# Nanobody substitutions against a PhyR sigma2 domain-containing protein

The target is a PhyR sigma2 domain-containing protein from Alphaproteobacteria.

Target sequence: MSWIDIITNELPRLRLYASAALGSTASGDLAVEAALATIFAQHLPDPPERVVLFRRLDHQARRTSPMPDSEREELLKHVGGFAPVEAAEIVRWGGRALRRSAG

Starting nanobody, numbered sequentially along the chain: QVQLVESGGGLVQPGGSLRLSCAASGFTFSDYVMTWVRQAPGKGPEWIADIGPGGNVNRDDSTKGRFTISRDNAKNTLYLQMTSLKPEDTALYYCTAFSIRLPRGGDLKNYRGPGTQVTVSS

All complexes here are modeled, and the binding outcomes drawn from them are predictions, not measurements.

## CDR2 and the target loop at Q42 and H43

Round 1 makes N56L+R101Y in the starting nanobody, the first parent, and is computed to be strongly unfavorable. In the parent, N56 of CDR2 lies against target A41 and Q42 and hydrogen bonds to the target backbone at A41 and H43, while R101 of CDR3 only grazes target E33. The variant cannot be placed on the target with confidence. A leucine side chain cannot form those hydrogen bonds, and tyrosine removes a positive charge near a glutamate, so either substitution could be responsible.

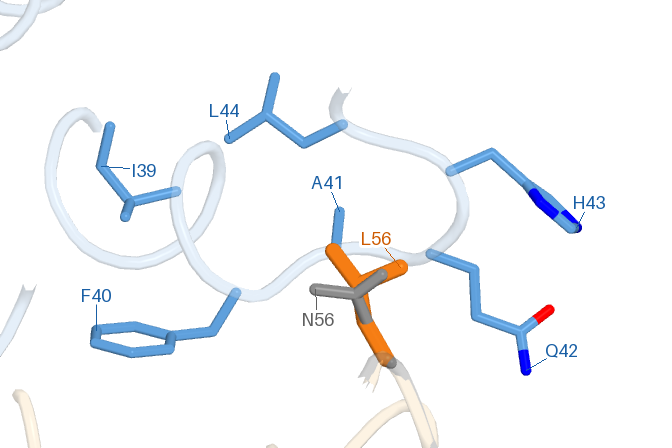
N56L overlaid on the parent's pose near target A41, Q42 and H43, with the old side chain in gray, the new one in orange and target residues in blue. The close-ups each come from a single predicted structure, whose polar contacts are dashed; the text follows the consensus of the predictions, so the two can differ.

In round 2, N58Y alone is computed to be highly unfavorable. Binder N58, in CDR2, has only a marginal contact with target W3, and with tyrosine there the model finds no reliable binding arrangement. Since there is little contact to lose, the likelier problem is a lack of room for the ring.

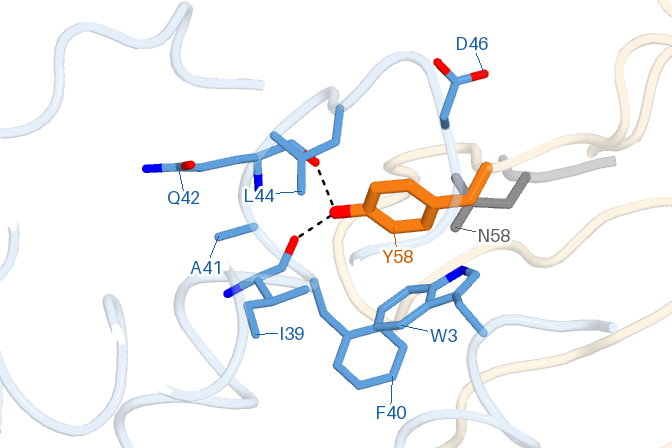
N58Y with target W3 and the stretch from I39 to Q42.

Round 3 combines N56S+N58Y, and the computed effect is again strongly unfavorable. Serine could in principle still hydrogen bond to the target backbone as binder N56 does, but no trustworthy complex emerges. Because N58Y is damaging enough by itself, this round says little about the serine.

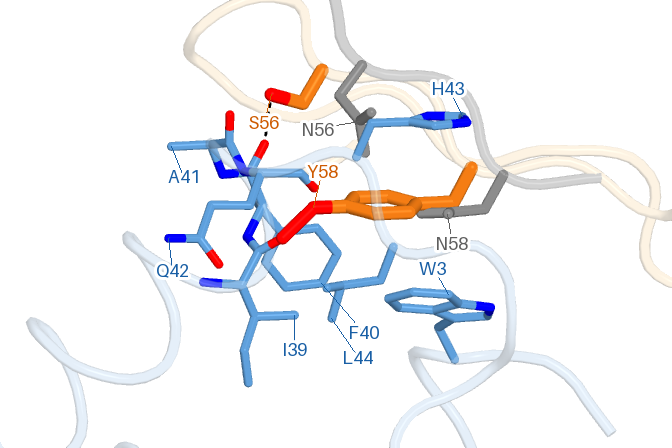
N56S+N58Y near target W3, A41, Q42 and H43.

## CDR3 beside target R15 and E33, along with CDR2

G106A, in round 4, is computed to be very unfavorable. Binder G106 sits in CDR3, just within reach of target L11 and R15, and adding a methyl group leaves the nanobody without a convincing placement. The space may be tight, or the loop may need a backbone shape that only glycine adopts easily.

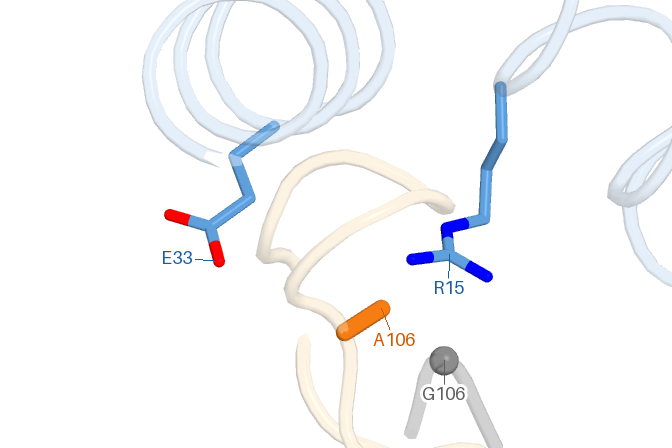
G106A overlaid on the parent's pose, with target R15 and E33.

Round 5 tries G54T+L102W, which is computed to be unfavorable by a wide margin. G54 in CDR2 has no lasting contact with the target. L102 in CDR3, however, nestles among target L11, R15, D29, V32 and E33, and its backbone hydrogen bonds to that glutamate. The variant's position is uncertain. Tryptophan may overfill this site, although an effect of threonine on the shape of CDR2 cannot be excluded.

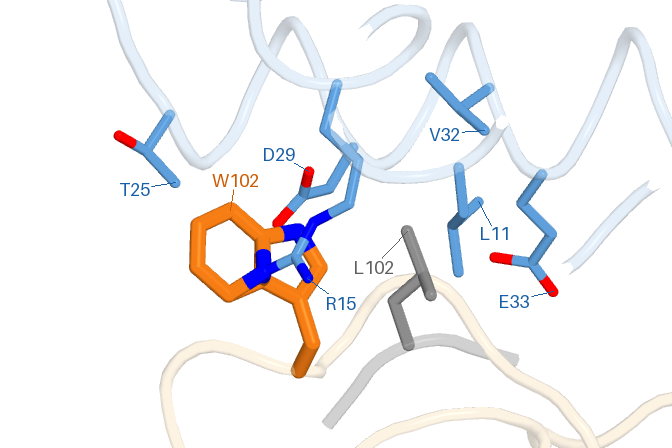
L102W among target L11, R15, D29, V32 and E33.

For round 6 the substitution is D50G, computed to be sharply unfavorable. D50 in CDR2 merely brushes target F40, yet no dependable complex forms without it. That faint contact does not explain the result, and the aspartate may instead help organize the nanobody's own loops.

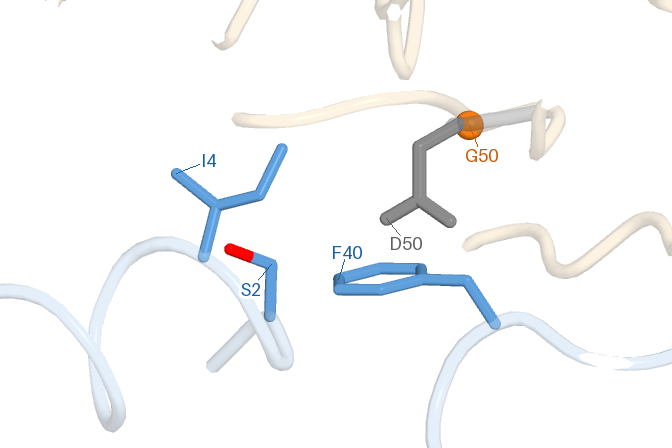
D50G overlaid on the parent's pose, near target S2, I4 and F40.

Round 7, N58Y+L102I, is also computed to be strongly unfavorable. The model cannot settle the variant on the target, so it does not show whether isoleucine keeps the leucine's contacts around target V32 and E33. As in round 3, N58Y could account for the loss on its own. The starting nanobody remains the parent.

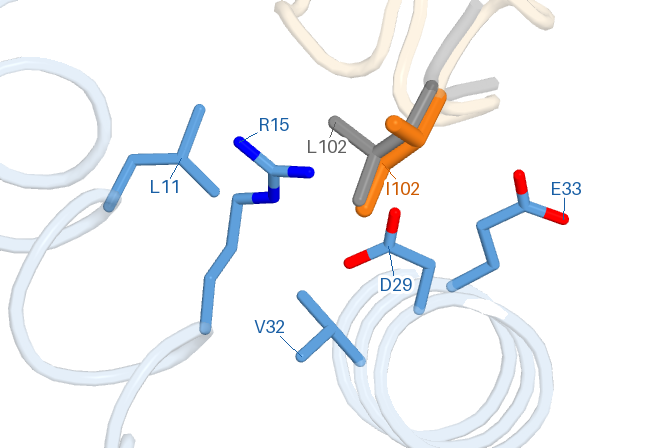
L102I with target L11, R15, D29, V32 and E33.

Round 8 pairs N56S+L102I and is computed to be favorable. Binder S56 still rests on target Q42 and hydrogen bonds to the backbone of target H43, though the contacts with target A41 drop away. Binder I102 gives up target L11 but keeps R15, D29, V32 and E33, including its backbone hydrogen bond to E33.

Both substitutions preserve the character of their positions, small and polar at 56 and aliphatic at 102. No added contact explains the gain, and neither can take the credit alone. Their earlier appearances were both alongside N58Y, which suggests that the tyrosine masked acceptable changes. This variant becomes the parent.

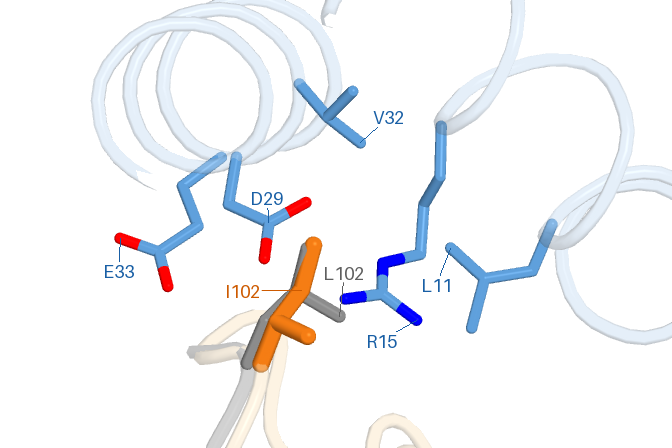
L102I beside target R15, D29, V32 and E33, with L11 also drawn.

## Around target F40 and the interface rim

In round 9, G52R+R101Y is computed to be far less favorable than the new parent. G52 in CDR2 skims target F40, and binder R101 skims target E33. No credible pose is found after the change. Arginine may be too long for the space beside the target's phenylalanine, but R101Y, also present in round 1, is a suspect too.

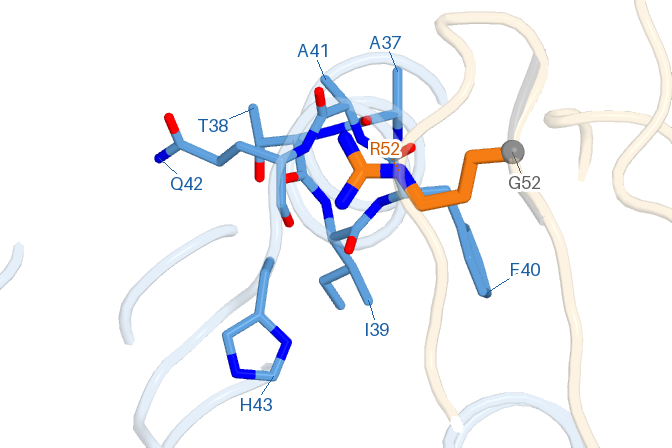
G52R overlaid on the parent's pose, beside target residues A37 to H43.

Round 10 introduces D50F+G52V, with a strongly unfavorable computed result. Both original CDR2 residues lie at the edge of contact with target F40. Hydrophobic replacements might seem to suit that ring, but the variant has no well-defined complex. Crowding is one possible cause, and another is the loss of the aspartate, which is already costly in round 6.

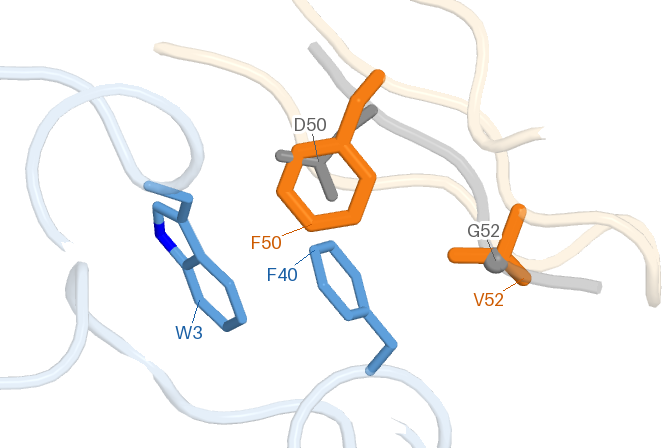
D50F+G52V with target W3 and F40.

D31S+G105S, in round 11, is computed to be favorable. Neither position 31 in CDR1 nor position 105 in CDR3 holds a steady contact with the target before or after, so the contacts offer no explanation. Removing a negative charge or restraining CDR3 might help indirectly. Both serines are carried forward with S56 and I102.

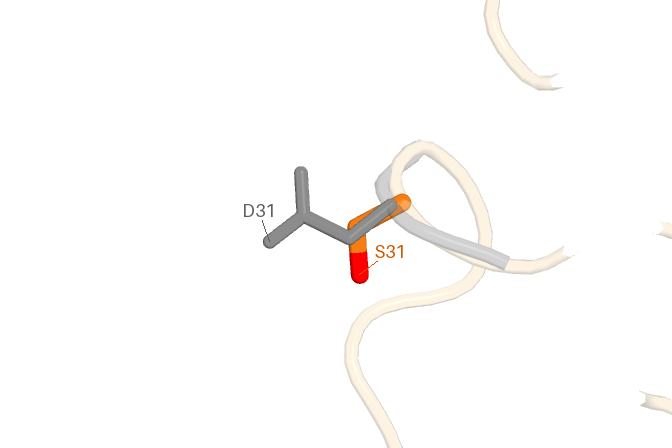
D31S on the binder, with no target residue near enough to draw.

Round 12 makes G52F+I102H and is computed to be highly unfavorable. The parent's G52 lightly touches target F40, while its I102 fits against target R15, D29, V32 and E33. The variant cannot be positioned reliably. Phenylalanine may crowd the first site, and a flat, polar histidine may be a poor replacement for an aliphatic side chain at the second.

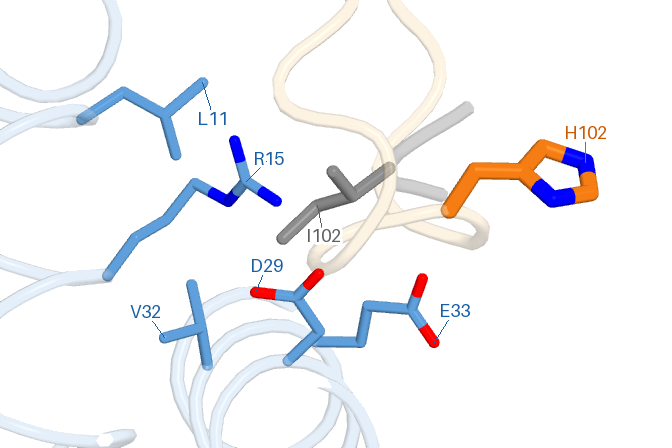
I102H overlaid on the parent's pose, among target R15, D29, V32 and E33.

With T35E+S56V, round 13 is computed to be about neutral. In CDR1, T35 scarcely reaches target I4, whereas the longer E35 packs against it. In the current parent, S56 contacts target A41 and Q42 and hydrogen bonds to the target backbone at Q42 and H43. Binder V56 lies against the same residues without the hydrogen bonds. Added packing may offset the lost polar contacts, or neither change may matter much. The parent is kept.

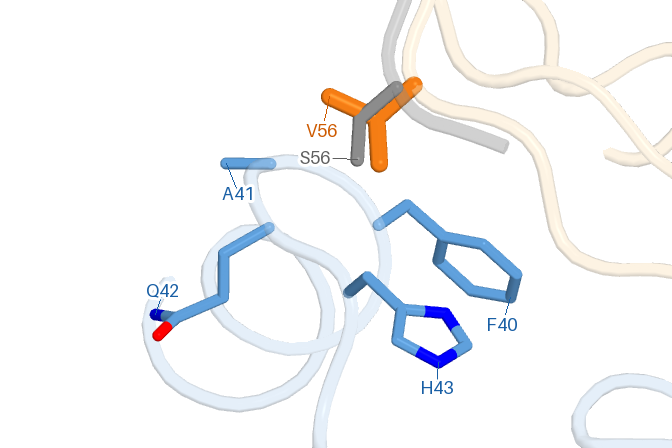
S56V next to target A41, Q42 and H43.

Round 14 tests I100Y+G106L, which is computed to be very unfavorable. I100 in CDR3 covers a hydrophobic patch formed by target L36, A37 and F40, and binder G106 passes close to target L11 and R15. The model gives no secure placement for the variant. Tyrosine may be too large for the patch, but since even alanine is poorly tolerated at 106, the leucine could be enough.

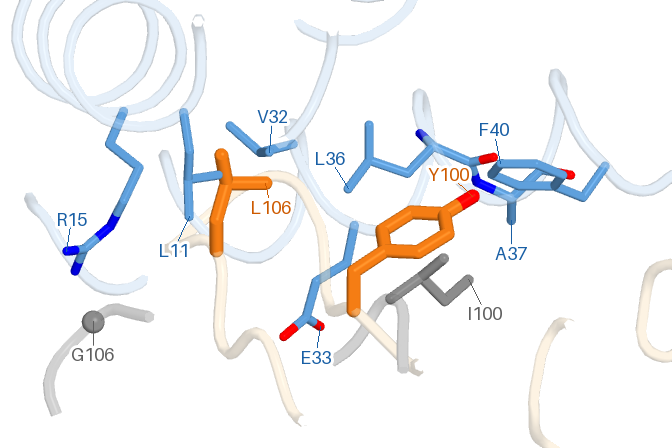
I100Y+G106L overlaid on the parent's pose, with target L11, R15, L36, A37 and F40.

In round 15, the computed outcome of V33M+G52L is strongly unfavorable. V33 in CDR1 sits against target F40, which binder G52 also just reaches. Enlarging both leaves the binding mode unresolved, perhaps because the space around that ring is already filled.

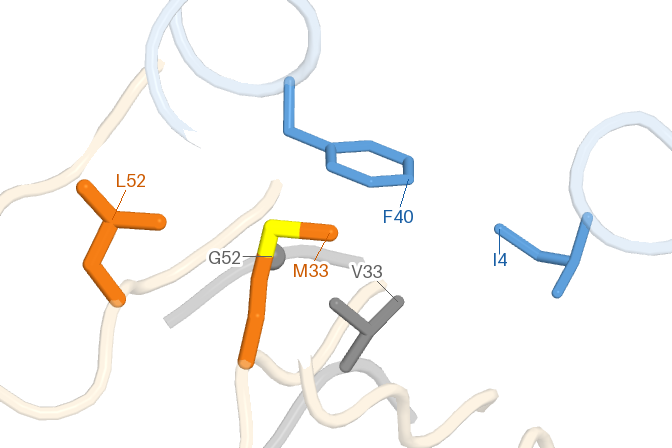
V33M+G52L near target I4 and F40.

## Along CDR3

Round 16 makes the single substitution G106W, computed to be unfavorable to a large degree. A bulky ring replaces the glycine that brushes target L11 and R15, and no convincing complex results. Alanine and tryptophan now each fare badly alone, which suggests that this position needs glycine's flexibility or its lack of a side chain.

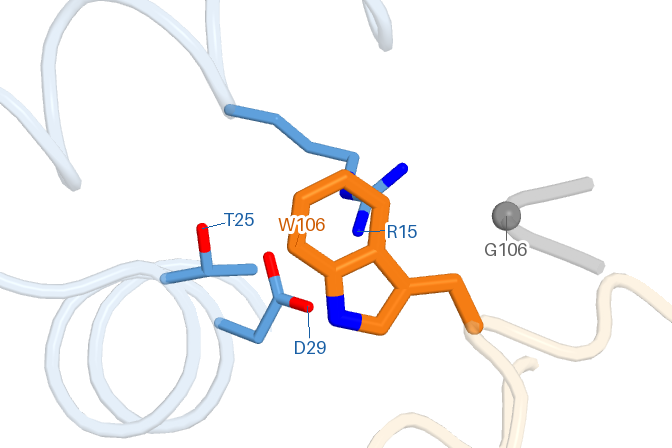
G106W overlaid on the parent's pose, near target R15, T25 and D29.

G106Q+L108V follows in round 17 and is likewise computed to be strongly unfavorable. The parent's L108 leans on target L11, close to where G106 passes, but the variant's contacts cannot be read with confidence. The shorter valine may not reach the target, although losing the glycine is a sufficient explanation.

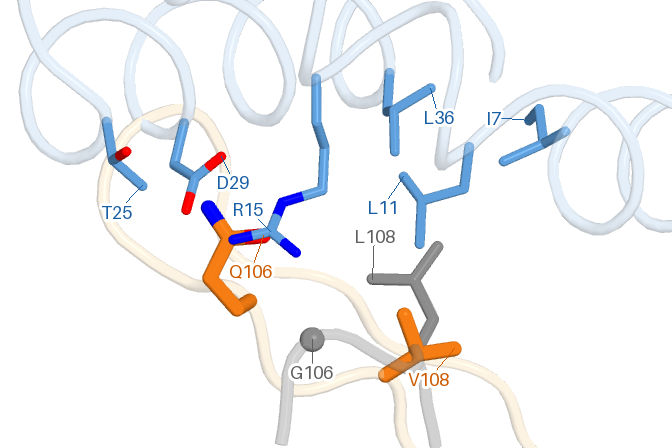
G106Q+L108V overlaid on the parent's pose, with target L11, R15 and L36.

Round 18 brings G52D+F98D, which is computed to be highly unfavorable. In the parent, F98 of CDR3 rests on target I4 and I7. The variant is modeled in a different pose, where D98 contacts target P12 and forms a salt bridge with target R15, and D52 grazes target N9 instead of F40. Placing charges against hydrophobic surfaces plausibly disfavors the original arrangement, and a new salt bridge elsewhere need not mean a better design.

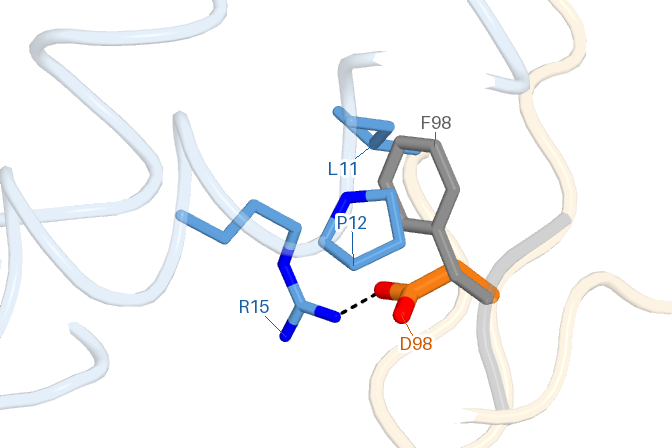
F98D with target L11, P12 and R15, the parent overlaid on the variant's pose.

In round 19, P103S is computed to be strongly favorable. Binder position 103 has no persistent target contact as either proline or serine, and the gains appear further along CDR3. The backbone of binder G106 now hydrogen bonds to target R15, and binder L108 reaches target L36. Proline restricts the backbone, so replacing it probably lets the loop settle more closely onto the target helices. The substitution is kept.

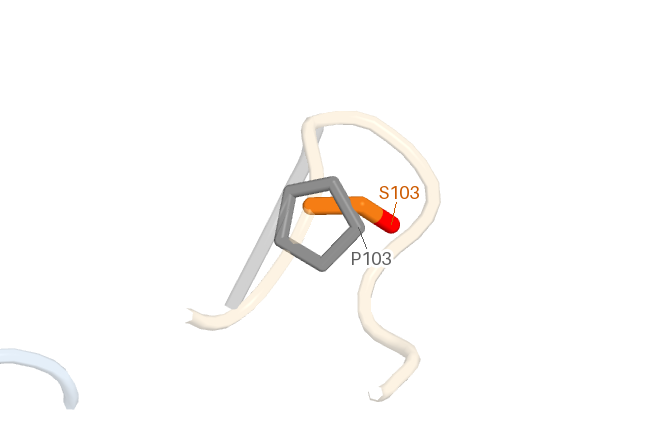
P103S on the binder, with no target residue close enough to show.

## The interface as a whole

The best design carries D31S+N56S+L102I+P103S+G105S. It is computed to be far more favorable than the start, and its interface is predicted with confidence.

Final sequence: QVQLVESGGGLVQPGGSLRLSCAASGFTFSSYVMTWVRQAPGKGPEWIADIGPGGSVNRDDSTKGRFTISRDNAKNTLYLQMTSLKPEDTALYYCTAFSIRISRSGDLKNYRGPGTQVTVSS

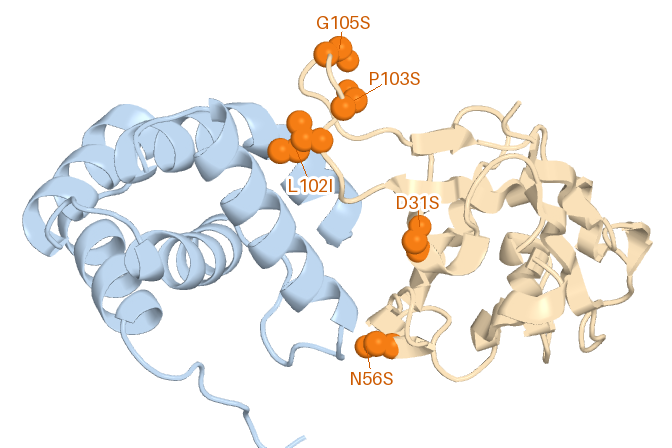
The whole final complex, with the target in pale blue, the binder in pale orange and the side chains that differ from the start as orange spheres.

The predictions favor a binder that covers the target's helices with hydrophobic side chains of closely matched size. Binder V33 and I100 meet target F40, with I100 also on target L36 and A37. Binder F98 lies on target I4, binder L108 spans target L11 and L36, and framework W47 rests on target S2. Position 102 suits a medium aliphatic residue such as isoleucine, set among target R15, D29, V32 and E33.

Polar contacts border this core. Target E33 takes a salt bridge from binder R101 and a hydrogen bond from the backbone of binder I102, while target R15 bonds to the backbone of binder G106. In CDR2, a small polar residue such as S56 engages the target backbone at Q42 and H43, although valine is tolerated alongside T35E. Binder N58 and the backbone of V57 also hydrogen bond to target H43.

Residues with little direct contact matter as well. The predictions favor serine over proline at binder position 103, serines at 31 and 105 as a pair, and keeping G106 and D50. Keeping G52 also looks prudent, though it is only ever changed together with another residue. They disfavor tyrosine at 58 and, on the weaker evidence of paired substitutions, aromatic rings at 100 to 102, a negative charge at 98, and extra bulk around target F40.